# Side-chain changes in a nanobody designed against a viral 5-formyltetrahydrofolate cyclo-ligase

The target is 5-formyltetrahydrofolate cyclo-ligase from Mimivirus LCMiAC02.

Target sequence: MYKNNIRTYMLNKRYEYTSDNIQKKSLLIKKILFKNFDFNKINIIHTFLPILQKNEINTKIIISTILHNYKHCKILIPKINFKNKTLDHYYYKDDKHLLQNKYGIDEPYNCEKYKKKHNINIILVPLLAFDKNGHRVGYGGGYYDKFMIYYPKSIKIGLSLEEPIQIIDINNHDIKLNFCITPKNLYKFD

Starting nanobody, numbered sequentially rather than by an antibody scheme: QVQLQESGGGLVQAGGSLRLSCAASGSDVRDYFMDWDRQAPGKQRELVATIFIDGSTNYADSVKGRFTISRDNAKNTVYLQMNSLKPEDTAVYYCNAMDPFAGNKPVRYWGQGTQVTVSS

Predicted structure:
Amino acid sequence: MYKNNIRTYMLNKRYEYTSDNIQKKSLLIKKILFKNFDFNKINIIHTFLPILQKNEINTKIIISTILHNYKHCKILIPKINFKNKTLDHYYYKDDKHLLQNKYGIDEPYNCEKYKKKHNINIILVPLLAFDKNGHRVGYGGGYYDKFMIYYPKSIKIGLSLEEPIQIIDINNHDIKLNFCITPKNLYKFD
Amino acid sequence: QVQLQESGGGLVQAGGSLRLSCAASGSDVRDYFMDWDRQAPGKQRELVATIFIDGSTNYADSVKGRFTISRDNAKNTVYLQMNSLKPEDTAVYYCNAMDPFAGNKPVRYWGQGTQVTVSS
Repeated sequence: MYKNNIRTYMLNKRYEYTSDNIQKKSLLIKKILFKNFDFNKINIIHTFLPILQKNEINTKIIISTILHNYKHCKILIPKINFKNKTLDHYYYKDDKHLLQNKYGIDEPYNCEKYKKKHNINIILVPLLAFDKNGHRVGYGGGYYDKFMIYYPKSIKIGLSLEEPIQIIDINNHDIKLNFCITPKNLYKFD
Repeated sequence: QVQLQESGGGLVQAGGSLRLSCAASGSDVRDYFMDWDRQAPGKQRELVATIFIDGSTNYADSVKGRFTISRDNAKNTVYLQMNSLKPEDTAVYYCNAMDPFAGNKPVRYWGQGTQVTVSS
């Protein structure tokens, strides 16, 4: 399928999910993540925050697990820089230090800005679809490709509600995933 | 730091079977994502199979249903059972261990490879 057709199809499919479906799928994804990636060895993880009204994967359960069980692991969250159409990154504190932007996305408020002194071990990557070669379809803004190009050493882990599909119109300049987690499986790419 | 030694390669007729072994030393195979890759002459290296830390597996489409990756924790060894072999499976097969958290980037430890030749 072509990327624009995939975006339309997957957004429609997401619209049909219930809150209970998303919670169950999110718990399965969390389980696979922590069973296969040793968070005792991870110092910095970057995660997106969910847009719950868009039925995104609930990454707050991943954040909660890290805060309770892996207190050495620092958590980065993004903030949209609307002027440059890029992402800035901040250390997550708590829900009191979040404000919604114009798209309904929680963003850091009064948080410490990430200054690139330390490598990000894992980047959790939002997506609508992925293929068996590690290519993904995002929401179309290119924000994560602009972000990830500066972090070639970071492990890119896609989080997907759906199993992989074939993507026809791959852009060779887009950053590939290293892994993707679905509710059913862990995928590893070359 | 893990060291890997492959064995079990050889010459086999099409339709036959082989079992490759990857013996590990210096570290426990359960701490790594363990892969079998292959490289035919003049071709790029291809991922064949993976066994993850939780014991789940992935396979390339070209080998699904014919090849099985497994892990024997007591022997610290990973296996590739290859059934219904085809001439296009002819390659050097490499075991590798991936530690995604060694240092500041993923690190792979490679064996030296074992030749598999499938005759018509």

All structures and binding outcomes below are computer predictions, not measurements.

## Trial 1: Ile53Asn

Variant Ile53Asn is predicted to have far lower affinity than the reference, meaning the best design so far, here the starting nanobody. Ile53, in CDR2, rests against the target's helical residue Asn36 and hydrogen-bonds to it through the backbone. The variant cannot be placed reliably on the target. Asparagine keeps the same backbone atoms, so the likely cause is the exchange of a branched, nonpolar side chain for a polar one. The change is dropped.

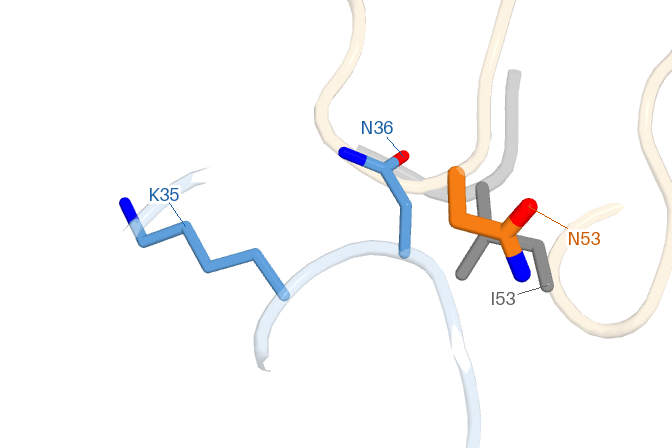
Ile53Asn beside target Lys35 and Asn36, with the old side chain in gray, the new one in orange and target residues in blue. Here and below, any dashes link polar atoms that lie close in one sampled model; the text goes by what most predictions agree on, which may be fewer bonds.

## Trial 2: Asp54Gly

Asp54Gly: predicted binding deteriorates sharply versus the reference. Asp54 of CDR2 lies against target Lys35 and Asn36, and both its backbone and its side chain hydrogen-bond to Asn36. No dependable binding mode emerges with glycine. Removing the side chain takes away a hydrogen-bonding group and adds flexibility, either of which could loosen the loop's hold. Asp54 stays.

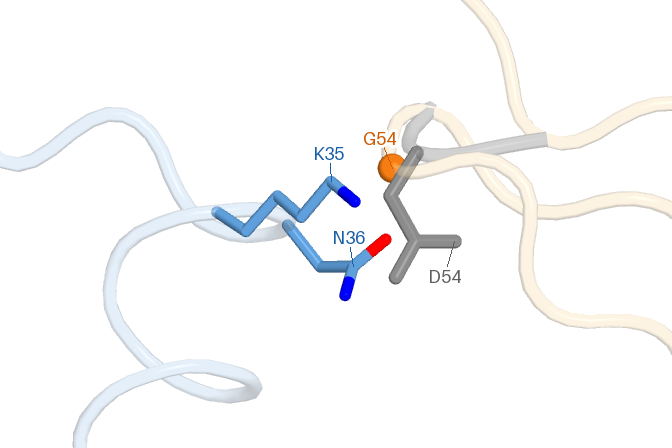
Asp54Gly with target Lys35 and Asn36.

## Trial 3: Phe33Tyr

When Phe33Tyr is introduced, the modelled complex is much weaker. Phe33, in CDR1, sits against target Asn36, Phe37 and Phe179, a largely aromatic patch. Tyrosine adds only a hydroxyl, yet the variant's position on the target becomes uncertain. The site may lack room for that group, or a partner to compensate for its removal from water. The reference is unchanged.

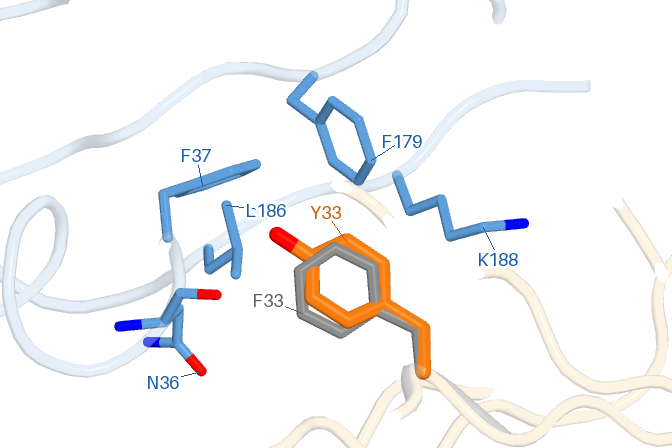
Phe33Tyr laid onto the earlier design's pose, with target Asn36, Phe37, Phe179, Leu186 and Lys188.

## Trial 4: Asp54Ala and Arg108Phe

The Asp54Ala and Arg108Phe variant is expected to leave the nanobody less able to bind the target. Alanine cannot make the side-chain hydrogen bond from Asp54 to target Asn36. In CDR3, phenylalanine removes the positive charge of Arg108 from the vicinity of target Lys188, which could in principle ease repulsion. The variant has no trustworthy placement to inspect. The loss agrees with the glycine result at position 54, but the effects of the two changes cannot be separated, and neither is kept.

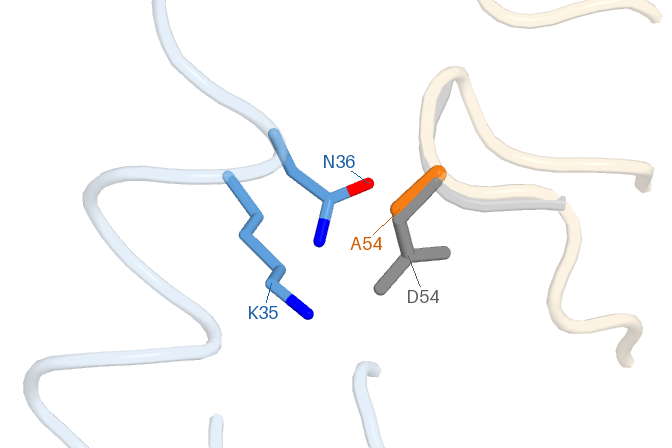
Asp54Ala with target Lys35 and Asn36.

## Trial 5: Phe52Asp and Asp54Tyr

With Phe52Asp and Asp54Tyr in place, predicted binding is far weaker than for the reference. Phe52 of CDR2 lies across Leu186 and Lys188 on a target strand, and aspartate replaces its broad nonpolar face with a short, charged group. Tyrosine puts a bulky ring where Asp54 meets target Lys35 and Asn36. The model finds no convincing arrangement for the complex. Either change could be responsible, and both are discarded.

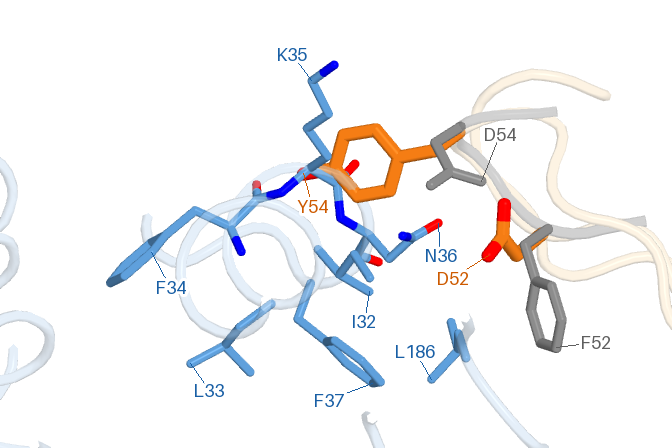
Phe52Asp and Asp54Tyr laid onto the earlier design's pose, with target Ile32 through Phe37 and Leu186.

## Trial 6: Asp99Glu

In the Asp99Glu variant, the computed association with the target is stronger than in the reference. Asp99, in CDR3, only grazes the target's helical residue Lys41, whereas Glu99 forms a salt bridge with it. The charge is the same, so the gain probably comes from reach: one more methylene group brings the carboxylate within range of the lysine. This variant becomes the reference.

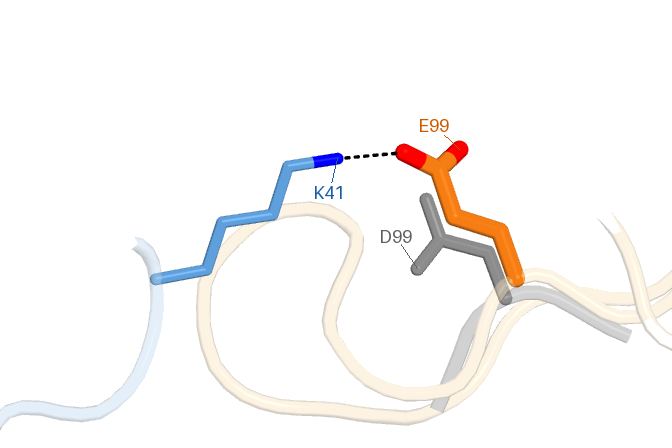
Asp99Glu with target Lys41.

## Trial 7: Ile53Val

Variant Ile53Val is predicted to preserve affinity at about the reference level. Both residues make the backbone hydrogen bond to target Asn36. Valine is smaller than isoleucine but is likewise nonpolar and branched near the backbone. Taken with the asparagine result, this suggests that side-chain character matters more here than exact length. With no clear gain, Ile53 is retained.

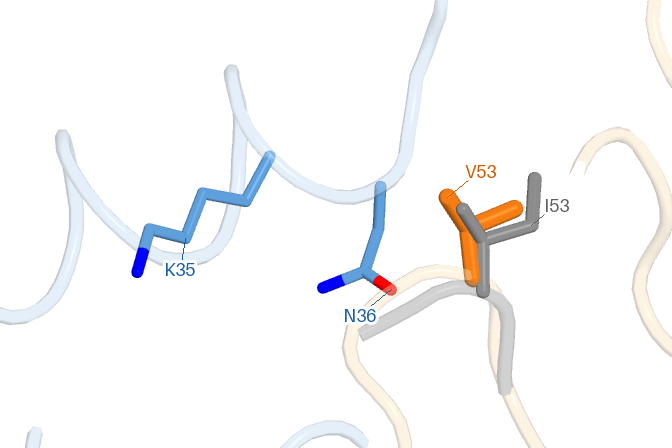
Ile53Val with target Lys35 and Asn36.

## Trial 8: Phe33Val

Phe33Val: modelled binding falls steeply versus the reference. Valine is hydrophobic, but probably too short to span target Asn36, Phe37 and Phe179 as the ring does, and the variant takes up no well-defined position. Since tyrosine also fares badly, the site appears to need both the size of phenylalanine and its wholly nonpolar ring. Phe33 stays.

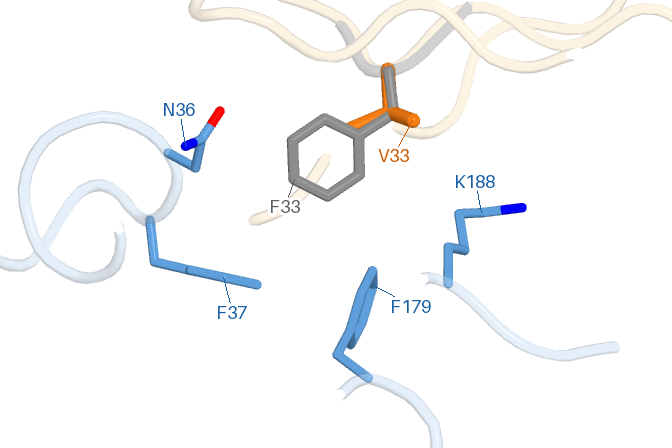
Phe33Val laid onto the earlier design's pose, with target Asn36, Phe37, Phe179 and Lys188.

## Trial 9: Met98Phe and Asn104Asp

When Met98Phe and Asn104Asp are introduced together in CDR3, the predicted complex is tighter. Phe98 meets the same target residues as methionine, Phe179 and Lys188, but offers them a flat aromatic surface. Asn104 only brushes target Asn119 and Asn121, while Asp104 makes a backbone hydrogen bond to Asn119 and a salt bridge with target Lys153.

Elsewhere, the binder's Phe33 reaches target Lys188, and framework residue Leu47 gains contact and a backbone hydrogen bond with target Asp190. Better packing and charge pairing are both plausible contributors, so neither change can take sole credit. Both enter the new reference.

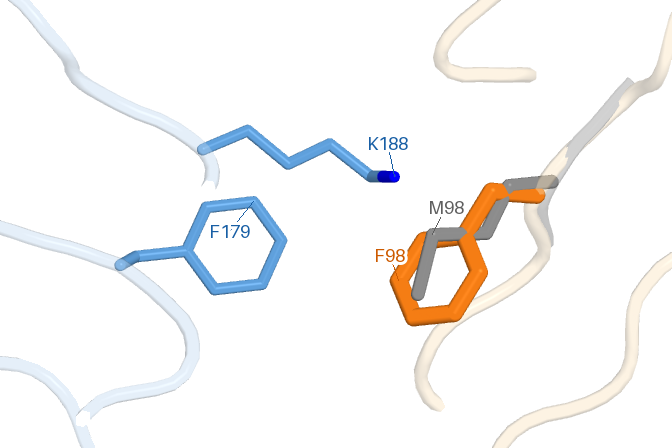
Met98Phe with target Phe179 and Lys188.

## Trial 10: Phe52Met

The Phe52Met variant is expected to make the nanobody much better able to bind the target. In the reference, Phe52 touches target Leu186, Tyr187 and Lys188. Methionine keeps Leu186 and Lys188 but gives up Tyr187. In CDR3, Phe98 now reaches target Ile155 and Pro106 reaches target Lys153. A slimmer, flexible side chain may fit the strand more comfortably and let the rest of the binder settle closer. Met52 is carried forward in the new reference.

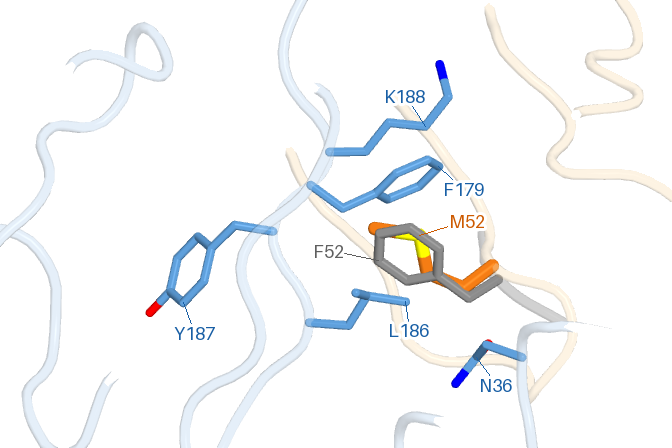
Phe52Met with target Asn36, Phe179, Leu186, Tyr187 and Lys188.

## Trial 11: Phe101Glu

With Phe101Glu in place, computed binding is weaker than for the reference. Phe101 of CDR3 nestles among target Phe37, Ile42, Asn121, Ile122 and Ile155, a mostly hydrophobic cluster. Glutamate instead hydrogen-bonds to the backbone of target Asp38 and lies against Lys41 and Ile42.

The binder also gains contacts from Phe33 to target Leu186 and from Pro100 to target Phe37, plus a backbone hydrogen bond from Gly103 to target Asn121. These apparently do not make up for the missing ring, and Phe101 is kept.

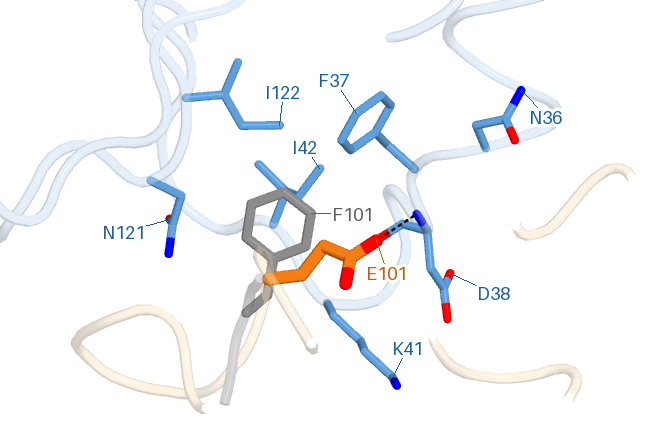
Phe101Glu with target Asn36, Phe37, Asp38, Lys41, Ile42, Asn121 and Ile122.

## Trial 12: Pro100Ile and Lys105Ile

In the Pro100Ile and Lys105Ile variant, the modelled association is far weaker than in the reference. Locally, little is lost: Ile100 keeps proline's contact with target Ile155 and adds Phe179, while Ile105 still lies against target Lys153. However, the binder's Glu99 loses its salt bridge with target Lys41, and Phe101 leaves target Ile155 and touches Lys41. Removing proline's backbone constraint may reshape CDR3, although the change at 105 could also contribute. Neither is adopted.

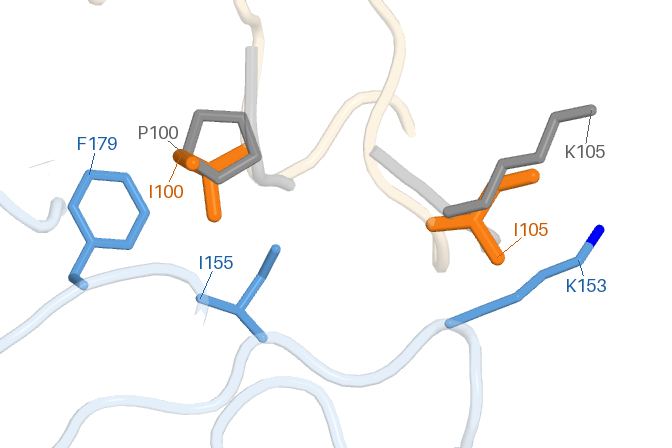
Pro100Ile and Lys105Ile with target Lys153, Ile155 and Phe179.

## Trial 13: Phe98Leu

Variant Phe98Leu is predicted to leave affinity roughly unchanged. Phe98 sits against target Ile155, Phe179 and Lys188, whereas leucine only skims the latter two. The salt bridge from Glu99 to target Lys41 disappears, as do the contacts of Pro100 with target Ile155 and Pro106 with target Lys153. Phe101 gains contact with target Lys41. The contacts do not explain the neutral outcome, but it suggests that neither a ring at 98 nor the Glu99 bridge is indispensable. The reference keeps Phe98.

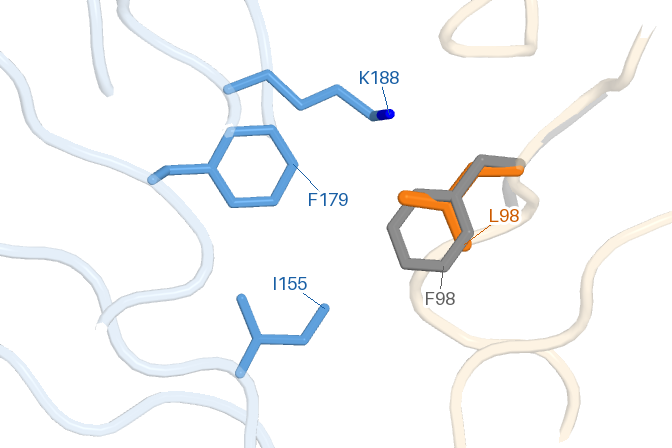
Phe98Leu with target Ile155, Phe179 and Lys188.

## Trial 14: Phe98Asp

Phe98Asp: predicted binding deteriorates greatly versus the reference. The ring's contacts with target Ile155, Phe179 and Lys188 give way to a complex too uncertain to interpret. Aspartate might seem a natural partner for Lys188, but it would also bring a charge up against Ile155 and Phe179. Methionine, phenylalanine and leucine are all accommodated here, which points to a need for nonpolar character. The change is rejected.

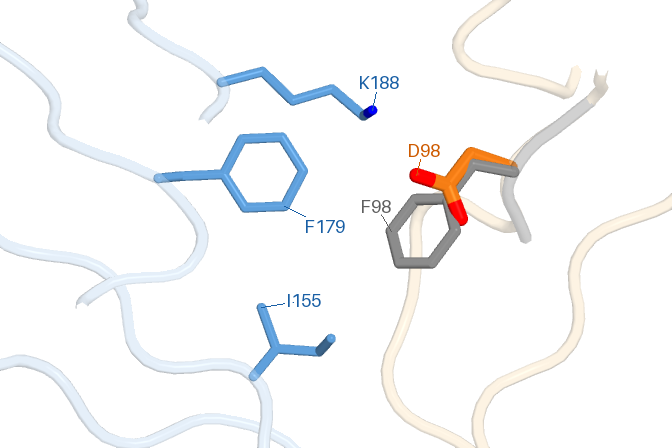
Phe98Asp laid onto the earlier design's pose, with target Ile155, Phe179 and Lys188.

## Trial 15: Pro106Glu

When Pro106Glu is introduced, the computed complex is much weaker. Pro106, in CDR3, rests against target Lys153 and Ile155. Glutamate makes only marginal contact with Ile155 and forms no salt bridge with Lys153. The binder shifts on the target, separating Phe98 from target Ile155 and Lys105 from target Lys153. Proline probably supplies both a compact nonpolar surface and stiffness that positions its neighbors. Pro106 stays.

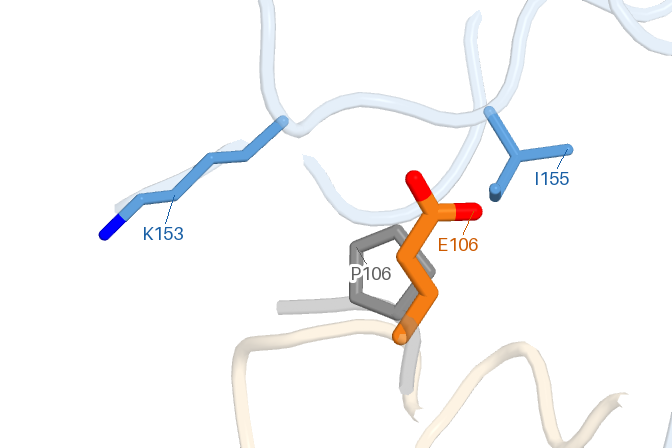
Pro106Glu with target Lys153 and Ile155.

## Trial 16: Met52Trp

The Met52Trp variant is expected to leave the nanobody far less able to bind the target. Tryptophan keeps the contacts with target Leu186 and Lys188 and, like the original phenylalanine, touches Tyr187. Around target Asp190, the binder's Leu47 loses its contact and backbone hydrogen bond, although Arg108 gains a salt bridge and the like-charged Asp37 moves away. Those electrostatic gains are seemingly outweighed. Both aromatic residues fare worse than methionine, suggesting that a rigid, bulky ring hinders seating against this strand. Met52 is retained.

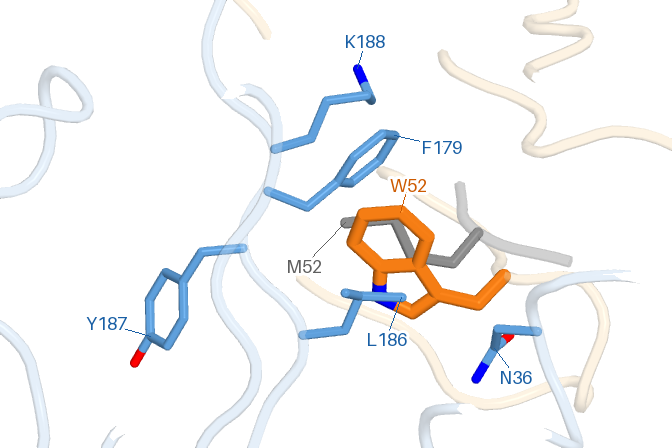
Met52Trp with target Asn36, Phe179, Leu186, Tyr187 and Lys188.

## The resulting design

The best design overall comes from trial 10 and carries Phe52Met, Met98Phe, Asp99Glu and Asn104Asp. It is predicted to bind far better than the starting nanobody, and its interface is modelled with confidence.

Final sequence: QVQLQESGGGLVQAGGSLRLSCAASGSDVRDYFMDWDRQAPGKQRELVATIMIDGSTNYADSVKGRFTISRDNAKNTVYLQMNSLKPEDTAVYYCNAFEPFAGDKPVRYWGQGTQVTVSS

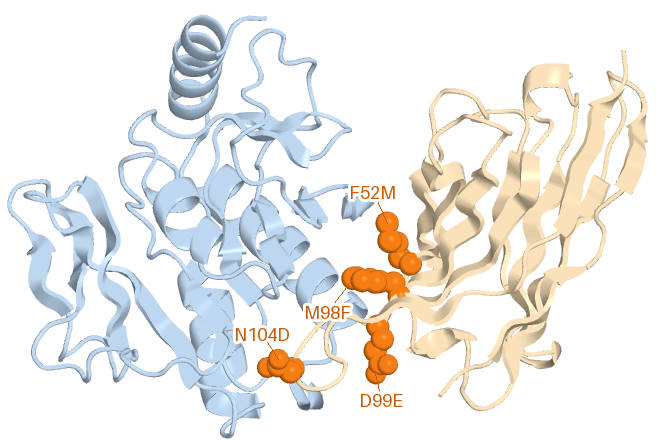
The whole final complex, with the target in pale blue, the binder in pale orange and side chains that differ from the start as orange spheres.

## What the predictions favor against this target

The predictions favor nonpolar coverage of target Phe37, Ile42, Ile122, Ile155 and Phe179. On the binder, this means phenylalanine at 33 and 101, and a sizable hydrophobic residue at 98, where phenylalanine and leucine perform alike. Against target Leu186 and Lys188, flexible methionine at 52 is preferred to an aromatic ring. Target Asn36 is best met by a branched nonpolar residue at 53 and by aspartate at 54. Pro106 is worth preserving, as is Pro100, although the latter is tested only in a paired change.

Acidic residues are favored where they can reach a target lysine without displacing hydrophobic contacts. Glu99 pairs with target Lys41, and the unchanged Asp35 and Asp61 pair with target Lys188 and Lys132. The case for Asp104 is less certain, because it arrives together with Phe98 and its bridge to target Lys153 is absent from the final model.

The predictions disfavor acidic residues at 98, 101 and 106, tyrosine or valine at 33, tryptophan at 52, asparagine at 53 and loss of the side chain at 54. Throughout, an added contact or salt bridge appears to help only when the surrounding fit is preserved.